Mutating a minibinder against a HicA family toxin

The target was a type II toxin-antitoxin system HicA family toxin from Cyanophyceae: MPKKIRELKAILLKAGFICEPGKGSHTKWSHPLLLGKLTLSGQDGADAKPYQEKDVTMALKTLVKRKSEEGIE

The starting design was an 80-residue helical minibinder: MSEEELEEMVDLFQMLLEQYSAEETLEYMMEKLGEGAYEKMPEVFEAFQKRIAEEDISDSTVIKYISVYQNFYDKMEEEQ

The two are predicted to dock like this:
């Protein structure tokens, strides 16, 4: 079953991403260790689309890699 | 807003999120912030987002925060 948009937002918040408002239902998500921003669209109660789940998963993988490269222990 | 005032407002915001609905929480925060609330509430949001990353905030509280965030910006678009 796909995750809800609000579940993806909660995951990003707990990982340290910062939410900024965008146009309409769009939100923009940044993290100090990552380049660029992730955009999520859709109402909080809507099912996430596969590409949105993949975008979040890839951002999280990149963050783990960056933390490891900085020697966070 | 000063760092002390911001910390007090974020503490209040978290307490309200834990006890009240998203709608009630936003209404009370806007009244408490008073004049300039539309400019001040985003500062509270940013500070609380940092708490979510640094502290063990419950999932239910985070979900309620997400609802308050959306309600606030929906209201701003209506006012514009």
């Amino acid at each position: 079953m796909p995750k809800k948009i609000r579940e993806l937002k909660a995951i990003l918040l707990k990982a340290g991403f910062i939410c900024e408002p965008g146009k309409g239902s769009h939100t923009k998500w940044s993290h100090p260790l990552l380049l660029g921003k992730l955009t999520l669209s859709g109402q909080d109660g809507a099912d996430a689309k596969p590409y949105q789940e993949k975008d979040v998963t890839m951002a999280l993988k990149t963050l783990v890699k960056r933390k490891s490269e900085e020697g966070i222990e | 807003m000063s760092e002390e005032e911001l910390e007090e407002m974020v503490d209040l915001f978290q307490m309200l999120l834990e006890q009240y609905s998203a709608e009630e929480t936003l209404e009370y925060m806007m009244e408490k912030l008073g004049e300039g609330a539309y400019e001040k509430m985003p500062e509270v949001f940013e500070a609380f987002q940092k708490r979510i990353a640094e502290e063990d905030i419950s999932d239910s509280t985070v979900i309620k925060y997400i609802s308050v965030y959306q309600n606030f910006y929906d209201k701003m678009e209506e006012e514009q």

The site combined a target helix (R6, K9, A10, L13, K14) with a neighbouring strand (I18 to P21). From the binder's third helix, Q49 hydrogen-bonded to the backbone of target C19, and I52 rested against target L13 and K14. Along its fourth helix, D59 formed a salt bridge with target K14; V62, I63, Y65 and I66 covered the target helix; and Y69 and Y73 met the strand. All structures and binding effects here were computed, not measured.

Each mutant was made from, and compared with, the best design so far, called the template. Mutations always refer to the binder.

The first mutant, I66L, was predicted to bind about as tightly as the start and was not kept. Isoleucine had touched target R6, K9, A10 and L13, while leucine reached only R6 and K9. A similarly sized hydrophobic side chain apparently served despite its different branching.

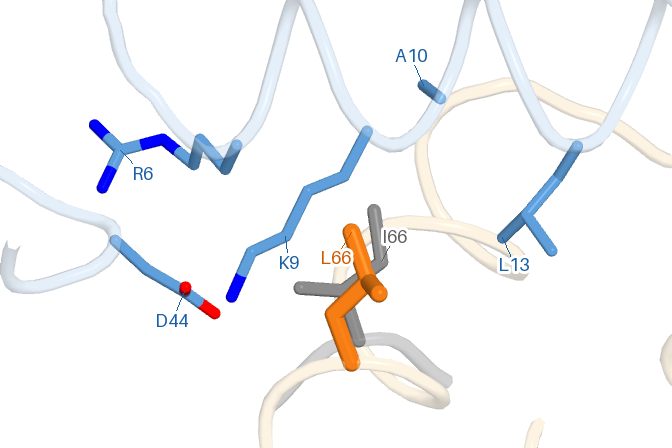
I66L beside target R6, K9, A10 and L13, with the old side chain gray, the new one orange and target residues blue. Each close-up shows one of several predicted models, with close polar atoms joined by dashes; a bond that most other predictions lack is treated as absent in the text.

Y69F was predicted to bind more tightly and became the template. Tyrosine had contacted only target C19, whereas phenylalanine lay along C19, E20 and P21. Removing the hydroxyl, which is costly to bury without a partner, probably let the ring settle against the strand.

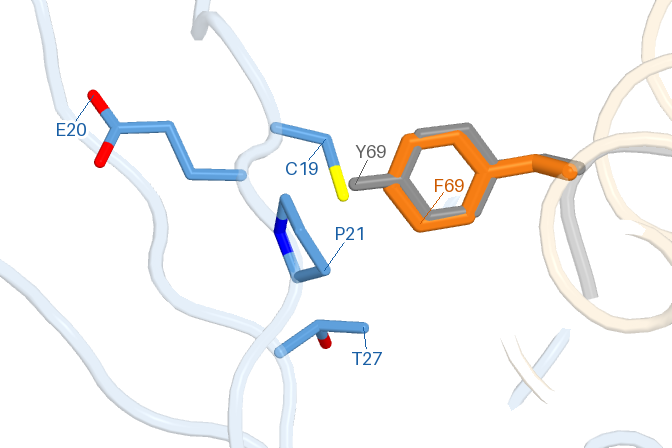
Y69F with target C19, E20, P21 and T27.

With F69I, predicted binding was much weaker. No reliable bound arrangement emerged, so there were no new contacts to inspect. A short, branched side chain may have been unable to span target C19 to P21 as the ring had.

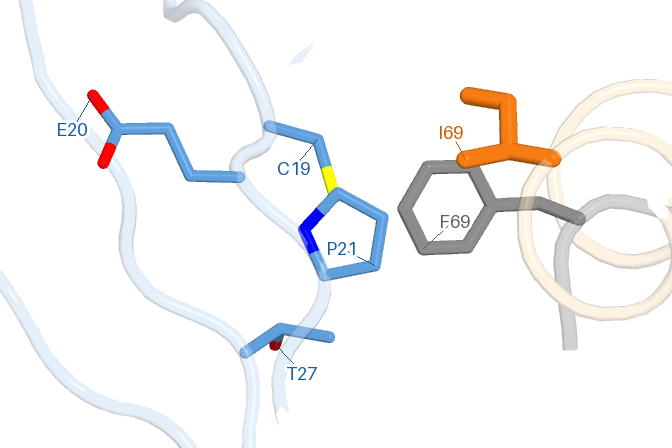
F69I with target C19, E20, P21 and T27.

E7Q with K32E left predicted binding essentially unchanged, and the template stayed. These positions, in the binder's first and second helices, had no lasting contact with the target before or after mutation.

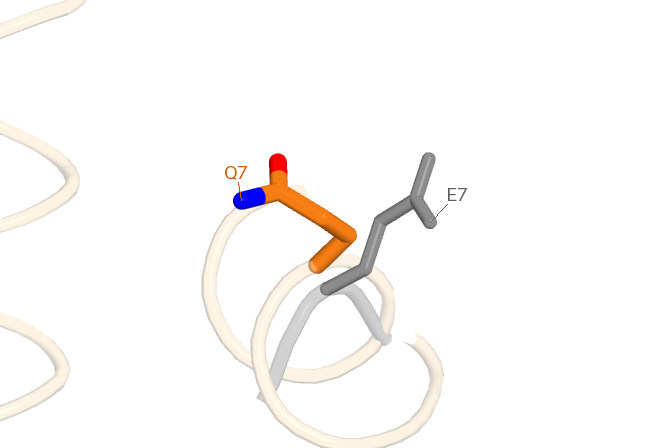
E7Q, with no target residue near enough to draw.

The K50G and F69L mutant was predicted to bind far more weakly. Leucine held target C19 but lost E20 and P21, glycine gave up a glancing contact with target I18, and binder E77 lost its hydrogen bond to the backbone of target G24. Poorer strand coverage was a plausible cause, though glycine could also have loosened the third helix.

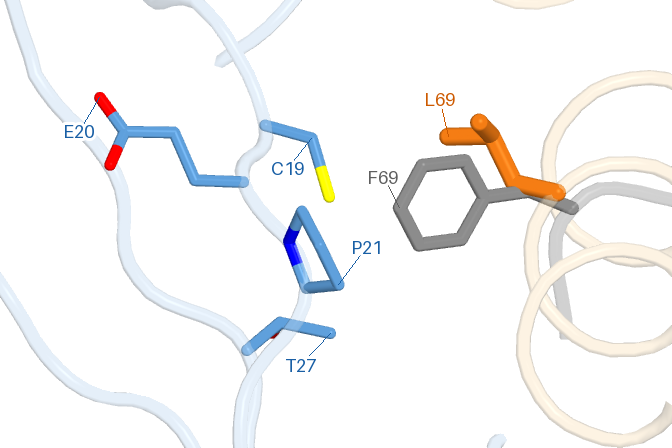
F69L with target C19, E20, P21 and T27.

A53R with F69M was also predicted to bind much more weakly. In the template, A53 on the third helix had grazed target L13, K14 and G16, but the mutant could not be placed with confidence. Arginine may have crowded that spot, or methionine may have been a poor substitute for the ring on the strand.

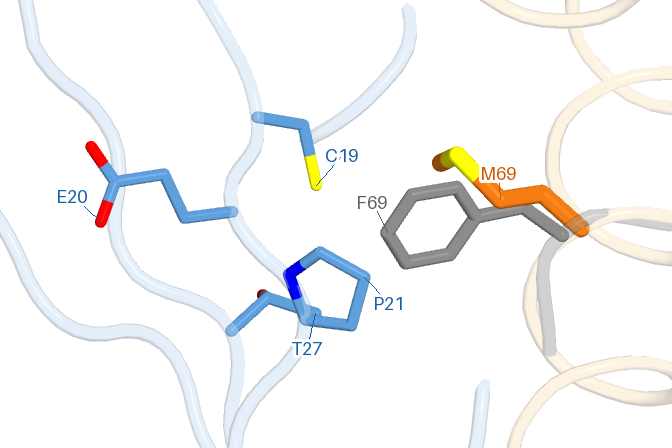
F69M with target C19, E20, P21 and T27.

E7Q alone gave tighter predicted binding and was carried forward. Neither glutamate nor glutamine engaged the target, so the contacts did not explain the gain from removing this negative charge. K32E might have offset it in the earlier pair.

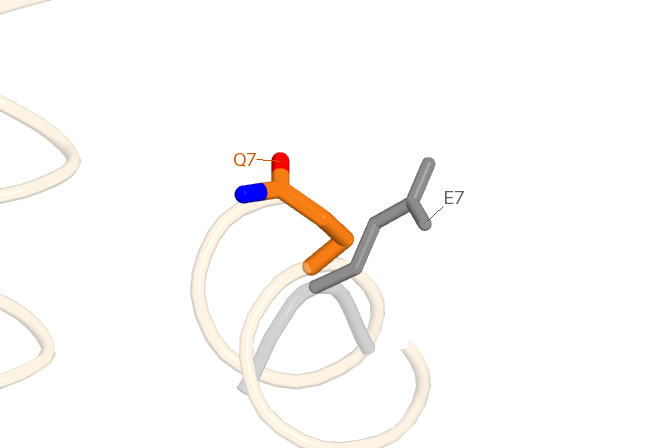
E7Q, with no target residue within drawing range.

L6I made no appreciable difference to predicted binding and was set aside. It exchanged similar hydrophobic side chains in the first helix, neither in steady contact with the target.

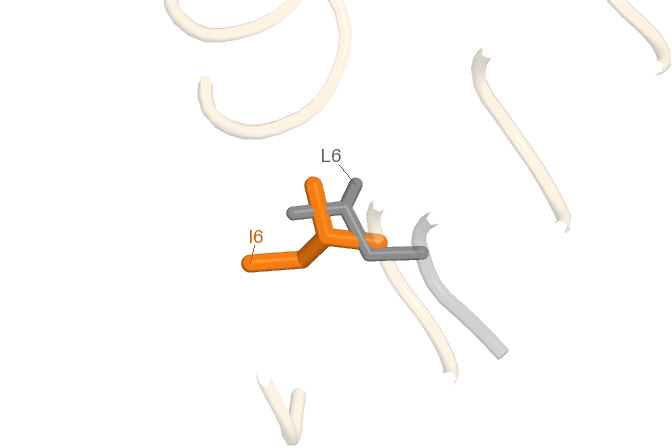
L6I, with no target residue close enough to show.

The combination of Q49D, K50Y, I57E and F69R was predicted to bind far more weakly. The binder sat differently: R69 met target Y51 and formed a salt bridge with target D55, while D49 left target L13 and C19 and only brushed K54 and M58. The backbone of binder loop residue 57 bonded to target K65 instead of K14, and binder Y50 found no partner. New charges on a largely nonpolar face probably disfavoured the original fit, although no single mutation could be blamed.

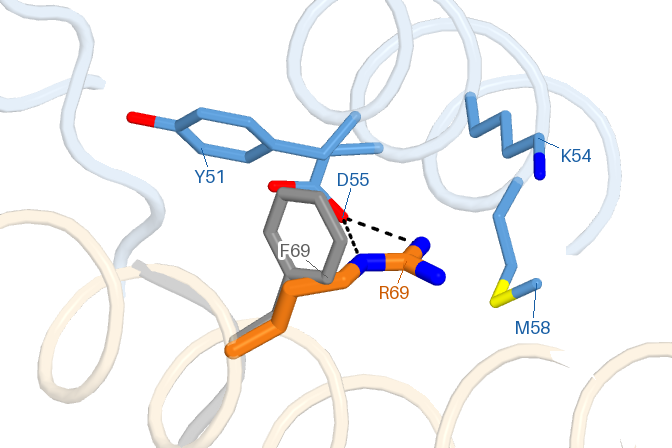
F69R with target Y51, K54, D55 and M58, the old binder laid onto the new pose.

Y73W was predicted to bind about as well as the template, which was retained. Both rings leaned on target P21, and the larger one picked up no further partner.

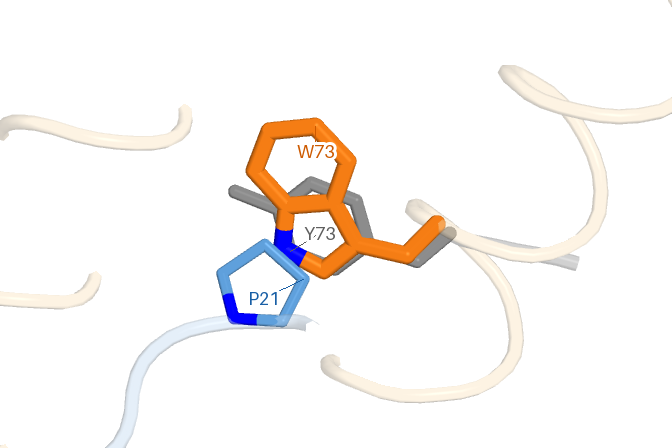
Y73W with target P21.

On its own, F69M made predicted binding much weaker. Methionine kept target C19 but lost E20 and P21. The effect spread: binder Q49 lost both its packing and its hydrogen bond with target C19, and binder I66 lost target R6. Hydrophobicity alone thus seemed insufficient at 69, where a flat, rigid ring may have helped seat the rest of the interface.

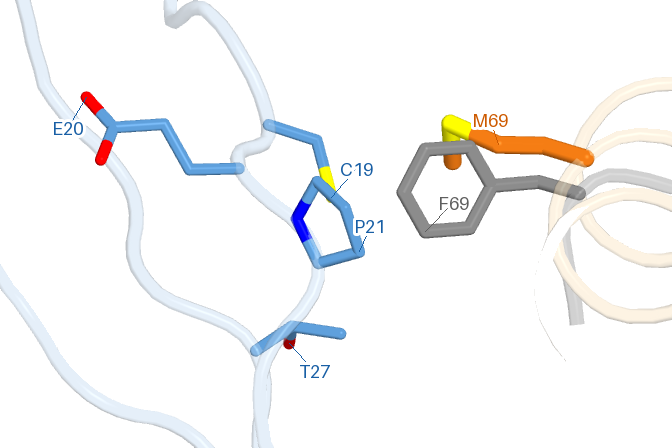
F69M beside target C19, E20, P21 and T27.

The mutant carrying K50A, V62I, Y73F and E77D was predicted to bind more weakly. Binder I62 reached target K14 as well as A10, and F73 stayed on target P21. However, the shorter D77 lost the hydrogen bond to target G24, A50 no longer brushed target I18, and the backbone of binder I57 lost its bond to target K14. Those losses may have outweighed the added packing.

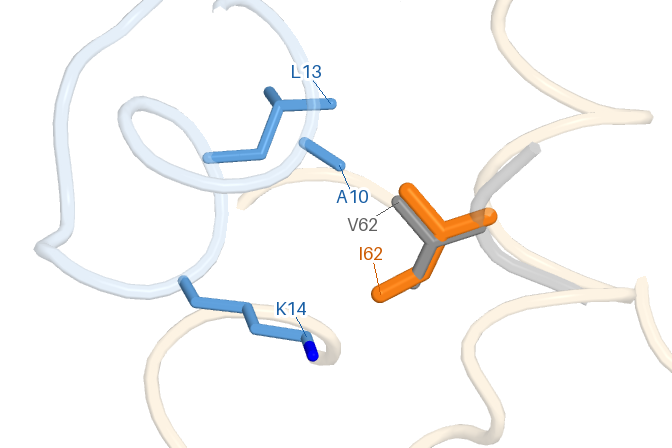
V62I with target A10, L13 and K14.

V62I with I66L was predicted to bind more tightly, and both entered the template. Isoleucine again added target K14 to the A10 contact, while leucine kept target R6 and K9 and released A10 and L13. Binder I57 again lost its bond to target K14, so that bond appeared dispensable. Since I66L had been neutral in the starting design, the extra bulk at 62 may have helped, but V62I was never tested alone and the two could have worked together.

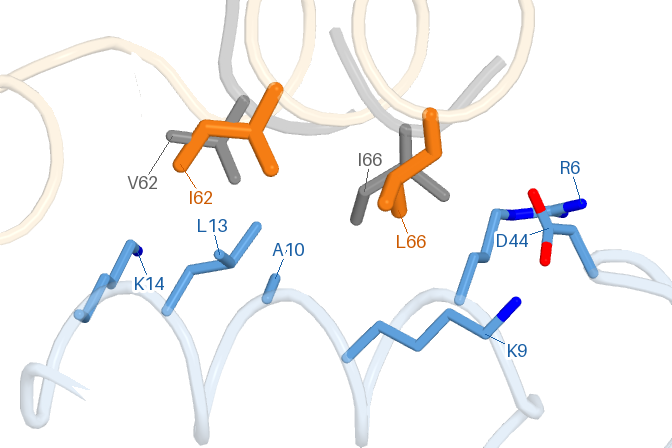
V62I and I66L with target R6, K9, A10, L13 and K14.

For K50N with A53G, the prediction was much weaker binding. Position 50 lost its light contact with target I18, position 53 lost those with target L13, K14 and G16, and the binder shifted to another arrangement. Asparagine and glycine both favour helices less than the residues they replaced, so a less stable third helix was one possible reason.

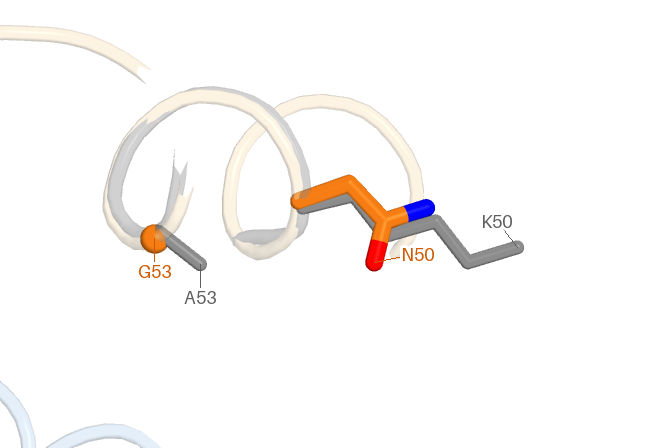
K50N and A53G, the old binder laid onto the new pose, with no target residue near enough to draw.

Together, D59G, I63V, L66F and F69H greatly weakened predicted binding, and no dependable complex was obtained. Glycine removed the acid that had paired with target K14, valine shortened a side chain beside target R6, phenylalanine added bulk where leucine had met target R6 and K9, and histidine offered the strand a smaller, more polar ring. Any of these could have contributed.

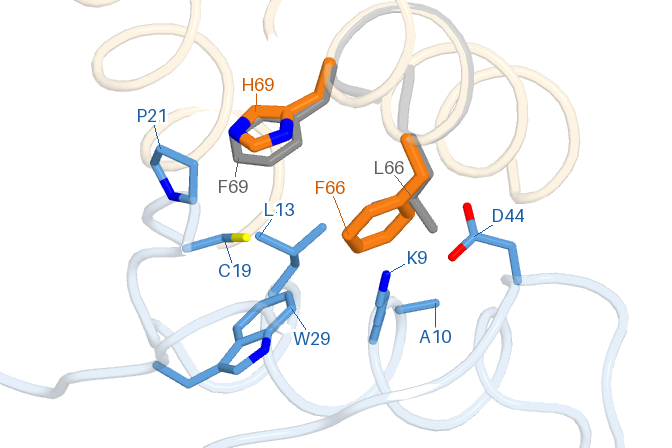
L66F and F69H laid onto the earlier design's pose, with target residues including K9, A10, L13, C19 and P21.

The E4K, Y20K, I63N and Q70N mutant was predicted to bind more tightly and became the template. On the fourth helix, N70 hydrogen-bonded to target D44 where glutamine had bonded to target Q43, and N63 only skimmed target R6, against which isoleucine had rested. Binder positions 4 (first helix) and 20 (a loop) had no steady target contact either way. The new hydrogen bond was a possible contributor, but its effect was not isolated.

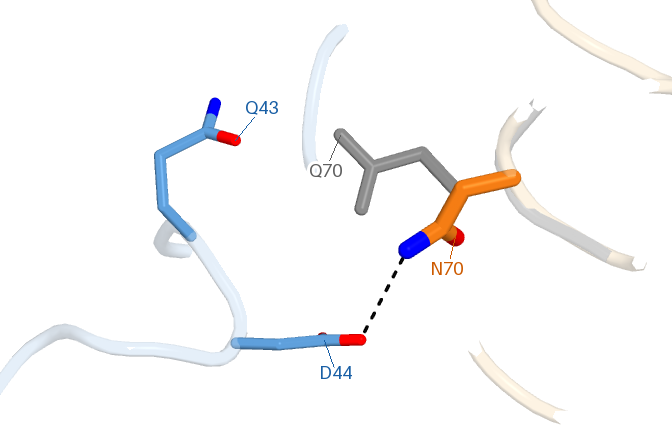
Q70N with target Q43 and D44.

With Q49P, I62M, N63R and N70R, the binder was predicted to bind far more weakly and had no trustworthy placement. Proline removed the side chain that had bonded to target C19 and may have distorted the third helix. Methionine might have fitted target A10 and K14 less well, R63 could have repelled target R6, and R70 replaced the short partner of target D44. Their separate effects remained unknown.

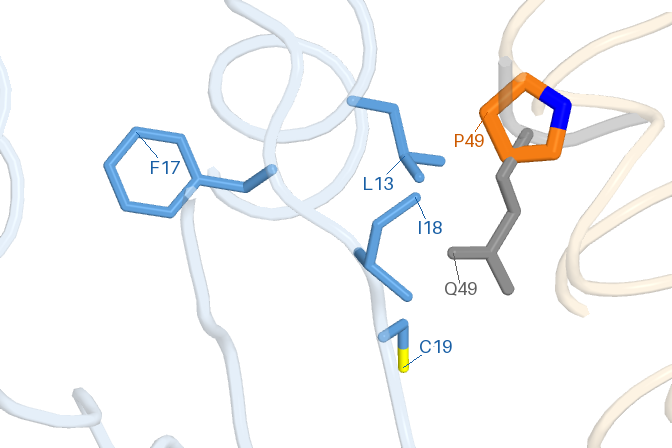
Q49P laid onto the earlier design's pose, with target L13, F17, I18 and C19.

The best design therefore carried E4K, E7Q, Y20K, V62I, I63N, I66L, Y69F and Q70N. It was predicted to bind much more tightly than the start, through a confidently modelled interface.

Its sequence was: MSEKELQEMVDLFQMLLEQKSAEETLEYMMEKLGEGAYEKMPEVFEAFQKRIAEEDISDSTINKYLSVFNNFYDKMEEEQ

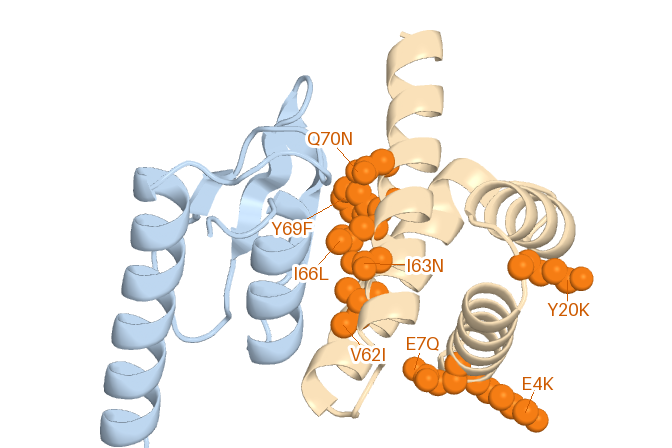
The final complex, with the target pale blue, the binder pale orange and side chains that differ from the start as orange spheres.

For this target, the predictions most clearly favoured phenylalanine at binder position 69, spread across target C19, E20 and P21. At 73, tyrosine and tryptophan served about equally against target P21. Over the target helix, they favoured the aliphatic binder pair I62 and L66, alongside hydrophobic I52 and Y65, which were never varied. The best design also had polar links from Q49 to the target C19 backbone, D59 to target K14 and N70 to target D44, though none was tested alone.

The predictions argued against isoleucine or methionine at 69, and every combination with leucine, histidine or arginine there also fared poorly. Less certainly, because the evidence came from combined mutations, they favoured keeping alanine at 53 and glutamate at 77, avoiding glycine and proline in the contacting helices, and keeping new charges off the nonpolar face.